Q: How does a nanobody grip a site where exposed aromatic rings and prolines lie among backbone polar groups and charged side chains? The target is an OmpA-like domain-containing protein from Sphingobium.

Target sequence: MRSTGKILSVACALLALGLPSQANSFECFTGPFIIAFDSDIAYVDEEARNILDRVSRLAANCGYGRTVIEGHADTRENPALGRRRAKVVRAYLSAHGIPEDDIDIKARGASRQRLATGANVAERQNRRVEISFHPIFAPLPAKARAKPQP

Starting nanobody: QLQLQESGPGLVKPSETLSLTCTVSGGSISSGFSAWGWIRQPPGKGLEWIGHITATGIPYYNPSLENRVTISVDTSKNQFSLKLSSVTAADTAVYYCARASFGPGRRRPTIVRGQGTLVTVSS

Co-folded model of the target and the binder:
Amino acid sequence: MRSTGKILSVACALLALGLPSQANSFECFTGPFIIAFDSDIAYVDEEARNILDRVSRLAANCGYGRTVIEGHADTRENPALGRRRAKVVRAYLSAHGIPEDDIDIKARGASRQRLATGANVAERQNRRVEISFHPIFAPLPAKARAKPQP
Amino acid sequence: QLQLQESGPGLVKPSETLSLTCTVSGGSISSGFSAWGWIRQPPGKGLEWIGHITATGIPYYNPSLENRVTISVDTSKNQFSLKLSSVTAADTAVYYCARASFGPGRRRPTIVRGQGTLVTVSS
């Protein structure tokens, strides 16, 4: 951090490029994180694992509260693939430290296109899962915990 | 230093739209790693999350309310707003706006809330 009040005195190159001012600062990005799928595929491949491992590390370090997984299909494939993709991603994240109770799934079929297409069109940008984090603004009800008997 | 102030009518008639504004001072709503939300507490009940908007401008709504809720941001006024349509007596509550901020090493987000404003739904 600089004590000078003047712009661009000694650190101006960092500000001009929009680079992060601290190379070690950890950014608690809330998403969306996007995982694309091949046609008719709902399993997690290597590229997806790399993204999901980053999602898991953020969840462990940022205290977000809730994880939302939206599953999508293109207009050519079975729209139920959206839900299957979301469930496979939930299983991965649950196995890697995000409690399943903290994960919400939304299945959108082909109704929420990232790239607009007509019917019966294969489109990788639409065959996807979107993952986002958001806070718990209100405390969870105590009914989710088991209570000791008197 | 960050302050949030709710404003809007305290009385709304059934079937009309409840409209509230949150004015943010001491910080920018455009800053990258916060979420801006609305919660409410009906009389004699716990806090209920209504919805929020993320730093990337994406709204998320409580599923029980999502057909009636719109949350919007006006960056030029450093404000965000709530519209809840088709209100009934069940929507009578104290309404709070809030910011959640995230950061490394935190186990939970830091929540800053406004003082709250009572909205009564009554004929």

A: It has to cover the nonpolar surfaces while finding partners for any polar groups it buries. Every structure and binding verdict here comes from computation, with no measurement behind it. Numbering runs sequentially along each chain, without an antibody scheme, and each mutant is compared with the incumbent, the best design so far.

Q: What do F33N in CDR1 and P104K in CDR3 do together?

A: They are predicted to weaken binding greatly. In the starting binder, F33 rests against target E27, C28 and F29, and P104 against target F26. The mutant cannot be placed reliably, and the pair alone cannot show which swap is responsible.

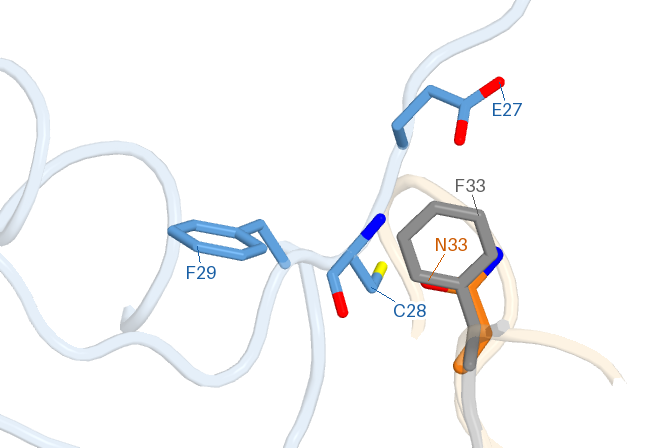
F33N overlaid on the earlier pose near target E27, C28 and F29, with the old side chain gray, the new one orange and target residues blue. In every panel, a dashed line is a polar contact in that particular model; the text goes by what most predictions agree on, which may be fewer bonds.

Q: And F33N alone?

A: That is predicted to strengthen binding, and it becomes the incumbent. The ring's packing gives way to a hydrogen bond with the backbone of target C28, so a small amide may suit this loop better. This also implicates P104K in the previous loss, at least alongside N33.

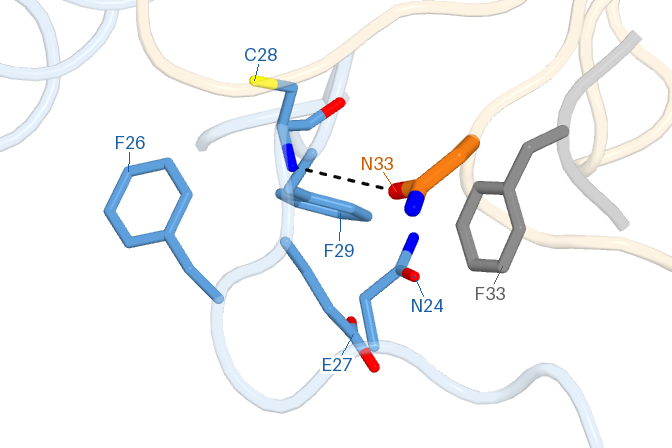
F33N beside target E27, C28 and F29.

Q: What about F102Y in CDR3?

A: Binding is predicted to weaken. Either ring lies against target C28, T30, Y64 and P135, so the contacts do not explain the difference. Perhaps the added hydroxyl sheds water without finding a partner.

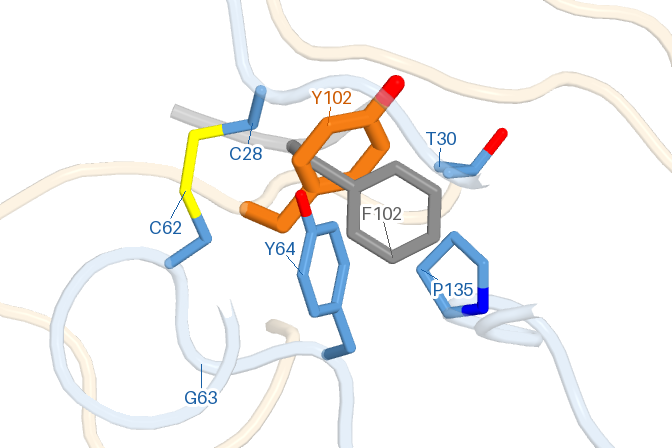
F102Y among target C28, T30, Y64 and P135.

Q: How does Y60N in CDR2 fare?

A: It is predicted to weaken binding sharply. The incumbent's Y60 leans on target H134, whereas the mutant has no trustworthy placement. Asparagine may be too short to reach that strand.

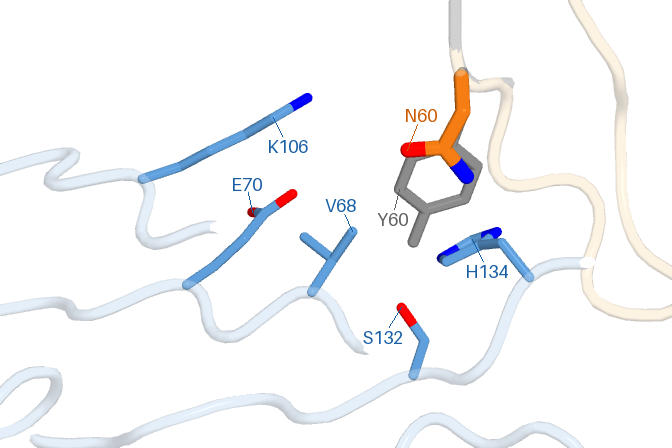
Y60N overlaid on the earlier pose near target V68, K106 and H134.

Q: And serine there, Y60S?

A: This swap is also predicted to weaken binding greatly, leaving the binding mode uncertain. Serine keeps a hydroxyl but lacks the ring that meets target H134, which again suggests a need for reach and packing surface.

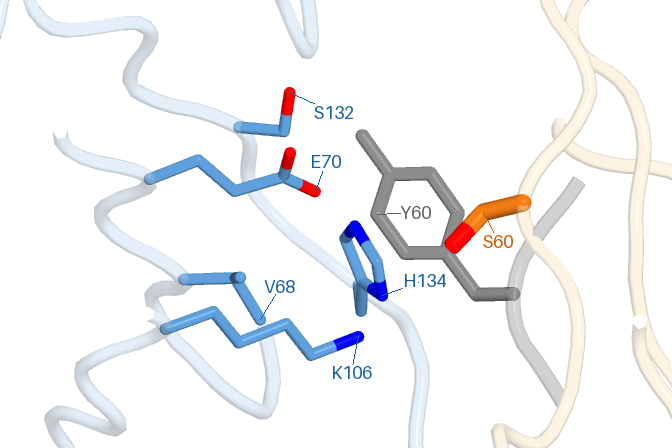
Y60S near target V68, K106 and H134.

Q: What happens with R107Y and P109Q, both in CDR3?

A: A large weakening of binding is predicted. Beforehand, binder R107 only grazes target G63, while binder P109 sits against target P135. Afterward, no dependable contacts emerge. Losing proline could loosen the loop, but the two effects are not separated here.

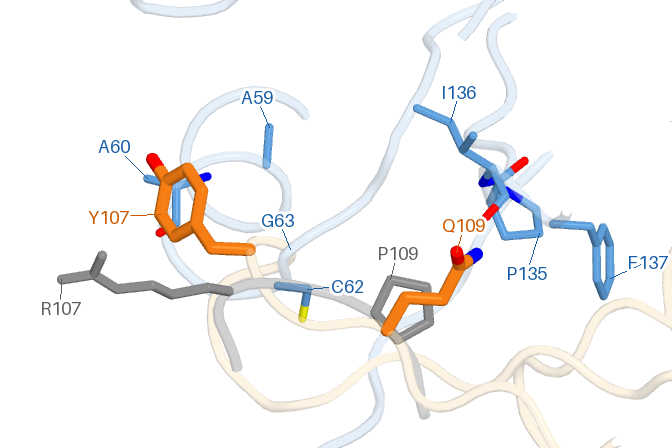
R107Y and P109Q overlaid on the earlier pose near target G63, P135 and F137.

Q: What does G37S in CDR1 do?

A: It is predicted to weaken binding severely. Binder G37 lies at the edge of contact with target F137, and the serine mutant has no convincing fit. There may be little room for a side chain, or the backbone may need glycine's freedom.

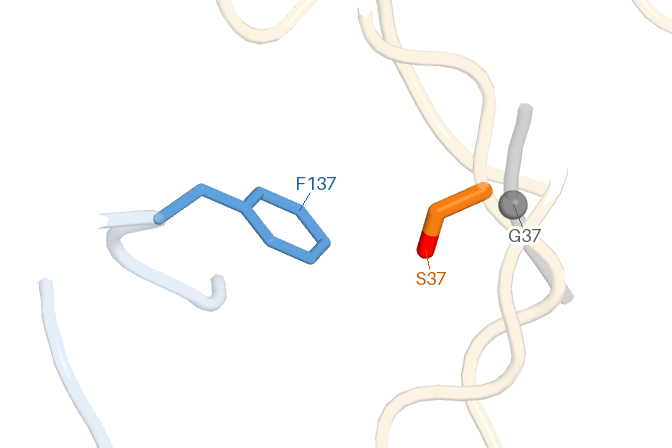
G37S beside target F137.

Q: Back in CDR3, what about P109T?

A: Predicted binding weakens greatly. Proline's contact with target P135 has no reliable counterpart in the mutant. This single swap suggests that P109 matters in this incumbent, through its packing, its restraint of the backbone, or both.

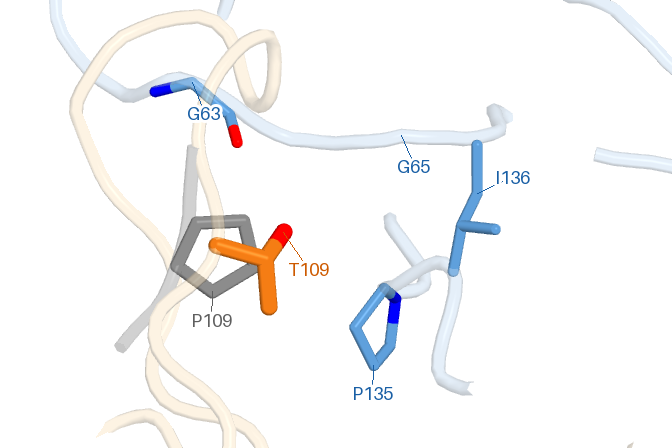
P109T overlaid on the earlier pose near target G63, P135 and I136.

Q: Suppose Y60E in CDR2 comes with P104T in CDR3?

A: Together they are predicted to weaken binding substantially. They remove the ring against target H134 and a proline that now only brushes target C28 and N61. The new arrangement is unresolved, so neither the negative charge nor a freer loop can be singled out.

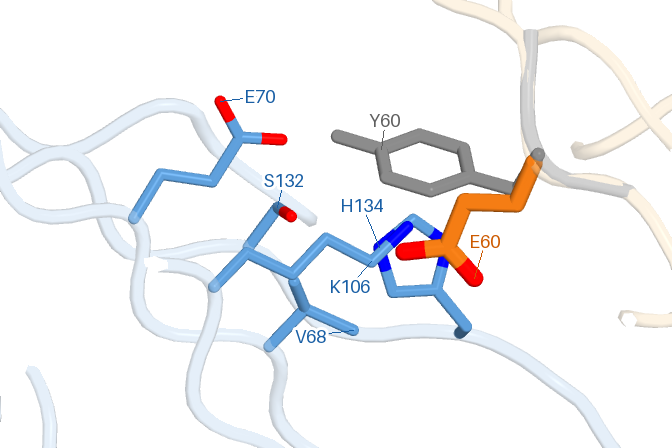
Y60E overlaid on the earlier pose near target E70, K106 and H134.

Q: And Y60R with the CDR3 swap R99L?

A: This pair is predicted to weaken binding greatly, so the incumbent still carries only F33N. The swaps replace the tyrosine on target H134 and an arginine that skims target F137. With no credible placement for the mutant, either could be responsible.

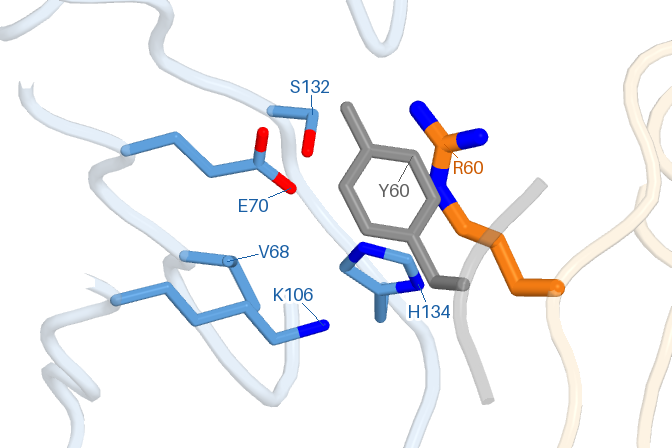
Y60R near target V68, E70, K106 and H134.

Q: What comes of G103S in CDR3?

A: It is predicted to strengthen binding and is carried forward. Like glycine, serine makes only glancing contact with target C28, N61 and C62. The differences appear elsewhere: binder T54 now meets target T30, T56 hydrogen-bonds to the target's G31 backbone, and Y60 hydrogen-bonds to target D104. Binder P109 loses its packing against target P135. Serine may restrict CDR3 in a way that seats CDR2 better.

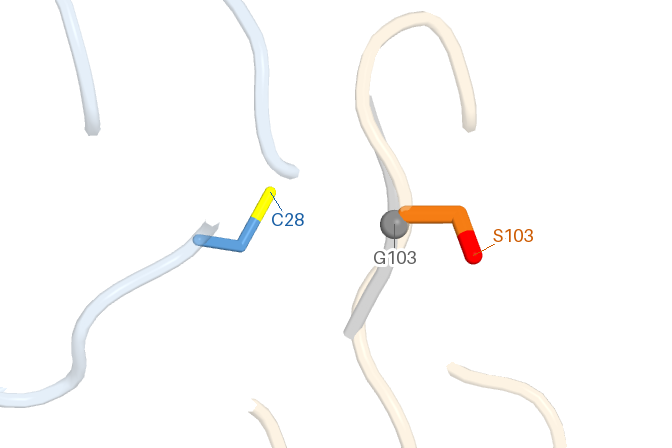
G103S beside target C28.

Q: From there, what do Y60R and S103F do?

A: They are predicted to strengthen binding further, and both join the incumbent. Binder Y60 contacts target R66, V68, K106 and H134, besides its hydrogen bond to D104. Arginine keeps the H134 contact and forms a salt bridge with D104, though it approaches the like charge of R66. Binder F103, like serine, only brushes target C28, N61 and C62.

The salt bridge is a plausible contributor, but neither swap is isolated. Y60R also appears in the unfavorable R99L mutant, so its company seems to matter.

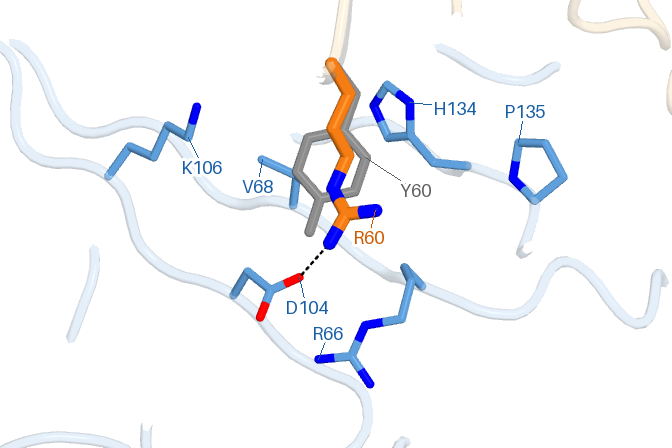
Y60R among target R66, D104 and H134.

Q: How about T54F in CDR2?

A: The swap is predicted to weaken binding. Phenylalanine keeps threonine's contact with target T30 and adds H134, while binder A35 and I39 gain contact with target F137. However, binder T56 loses both its packing against target F29 and its bond to the G31 backbone, and binder I58 leaves target P32. The larger ring may pry CDR2 from this loop, costing more than it adds.

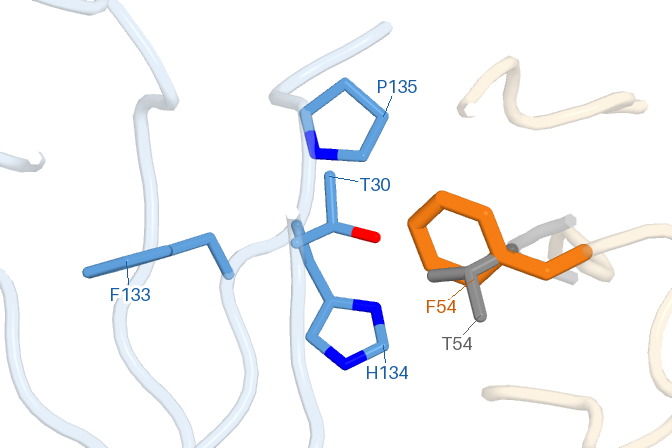
T54F near target T30 and H134.

Q: What follows from S34T in CDR1 with R107Y in CDR3?

A: Binding is predicted to weaken markedly. Binder S34 and R107 have only marginal contact with target T30 and G63, respectively, and the mutant's position is uncertain, so contacts explain little. R107Y now features in two unfavorable pairs, which makes it suspect without isolating it.

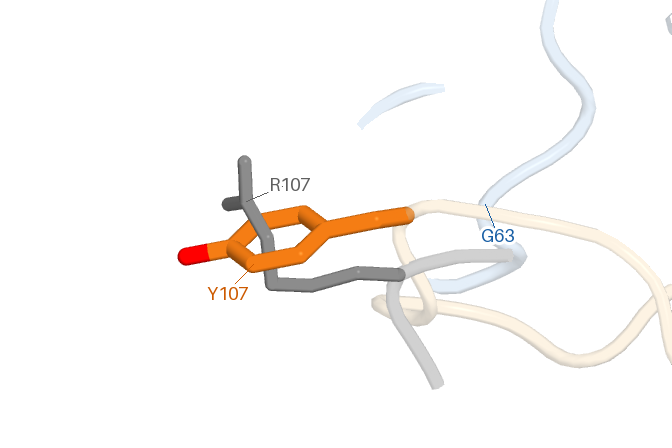
R107Y overlaid on the earlier pose near target G63.

Q: And N33L in CDR1?

A: Leucine is predicted to weaken binding. In this incumbent, N33 only grazes target C28, without the earlier hydrogen bond, while L33 lies against target E27. A nonpolar group beside that carboxylate may be a poor match, consistent with asparagine also outranking phenylalanine here.

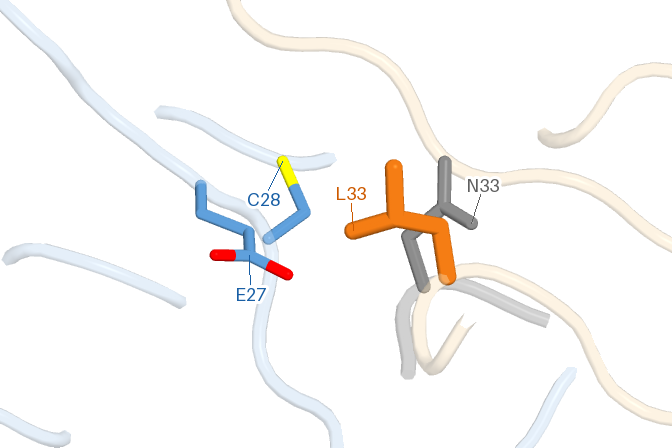
N33L beside target E27 and C28.

Q: Which design comes out best overall?

A: The one carrying F33N, Y60R and G103F relative to the start. It is predicted to bind far more strongly than the starting nanobody, with moderate confidence in the modelled interface.

Its sequence: QLQLQESGPGLVKPSETLSLTCTVSGGSISSGNSAWGWIRQPPGKGLEWIGHITATGIPRYNPSLENRVTISVDTSKNQFSLKLSSVTAADTAVYYCARASFFPGRRRPTIVRGQGTLVTVSS

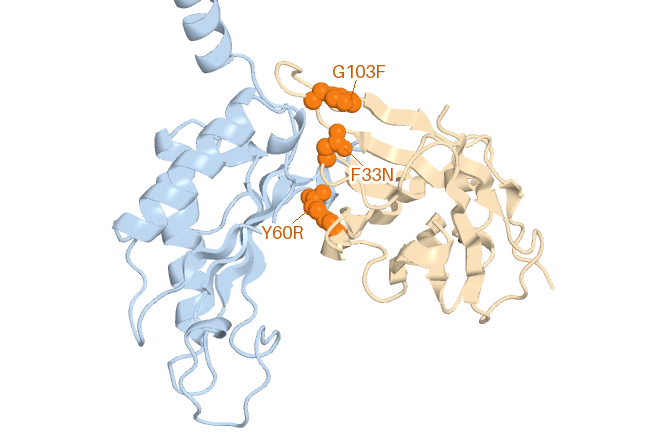
The whole final complex, with the target pale blue, the binder pale orange and the side chains changed by F33N, Y60R and G103F as orange spheres.

Q: So what does this target want from a binder?

A: The predictions favor nonpolar cover for target P135 and F137, supplied by binder A35, W49, H52, A98, A100 and I111. Next to that, they favor phenylalanine at binder 102, against target C28, T30, Y64 and P135.

Hydrogen bonds surround this packing: binder T56, G105 and R106 engage the target backbone at G31, N61 and G63, respectively, and binder H52 bonds to target H134. Binder position 60 appears to need a long side chain that reaches H134, either tyrosine or, alongside F103, an arginine paired with target D104.

Elsewhere on the binder, the predictions favor polar asparagine at 33, glycine at 37, compact threonine at 54, prolines at 104 and 109, and serine over glycine at 103, with phenylalanine there supported only together with R60. They disfavor short side chains at 60, large nonpolar ones at 33 or 54, and an added hydroxyl at 102.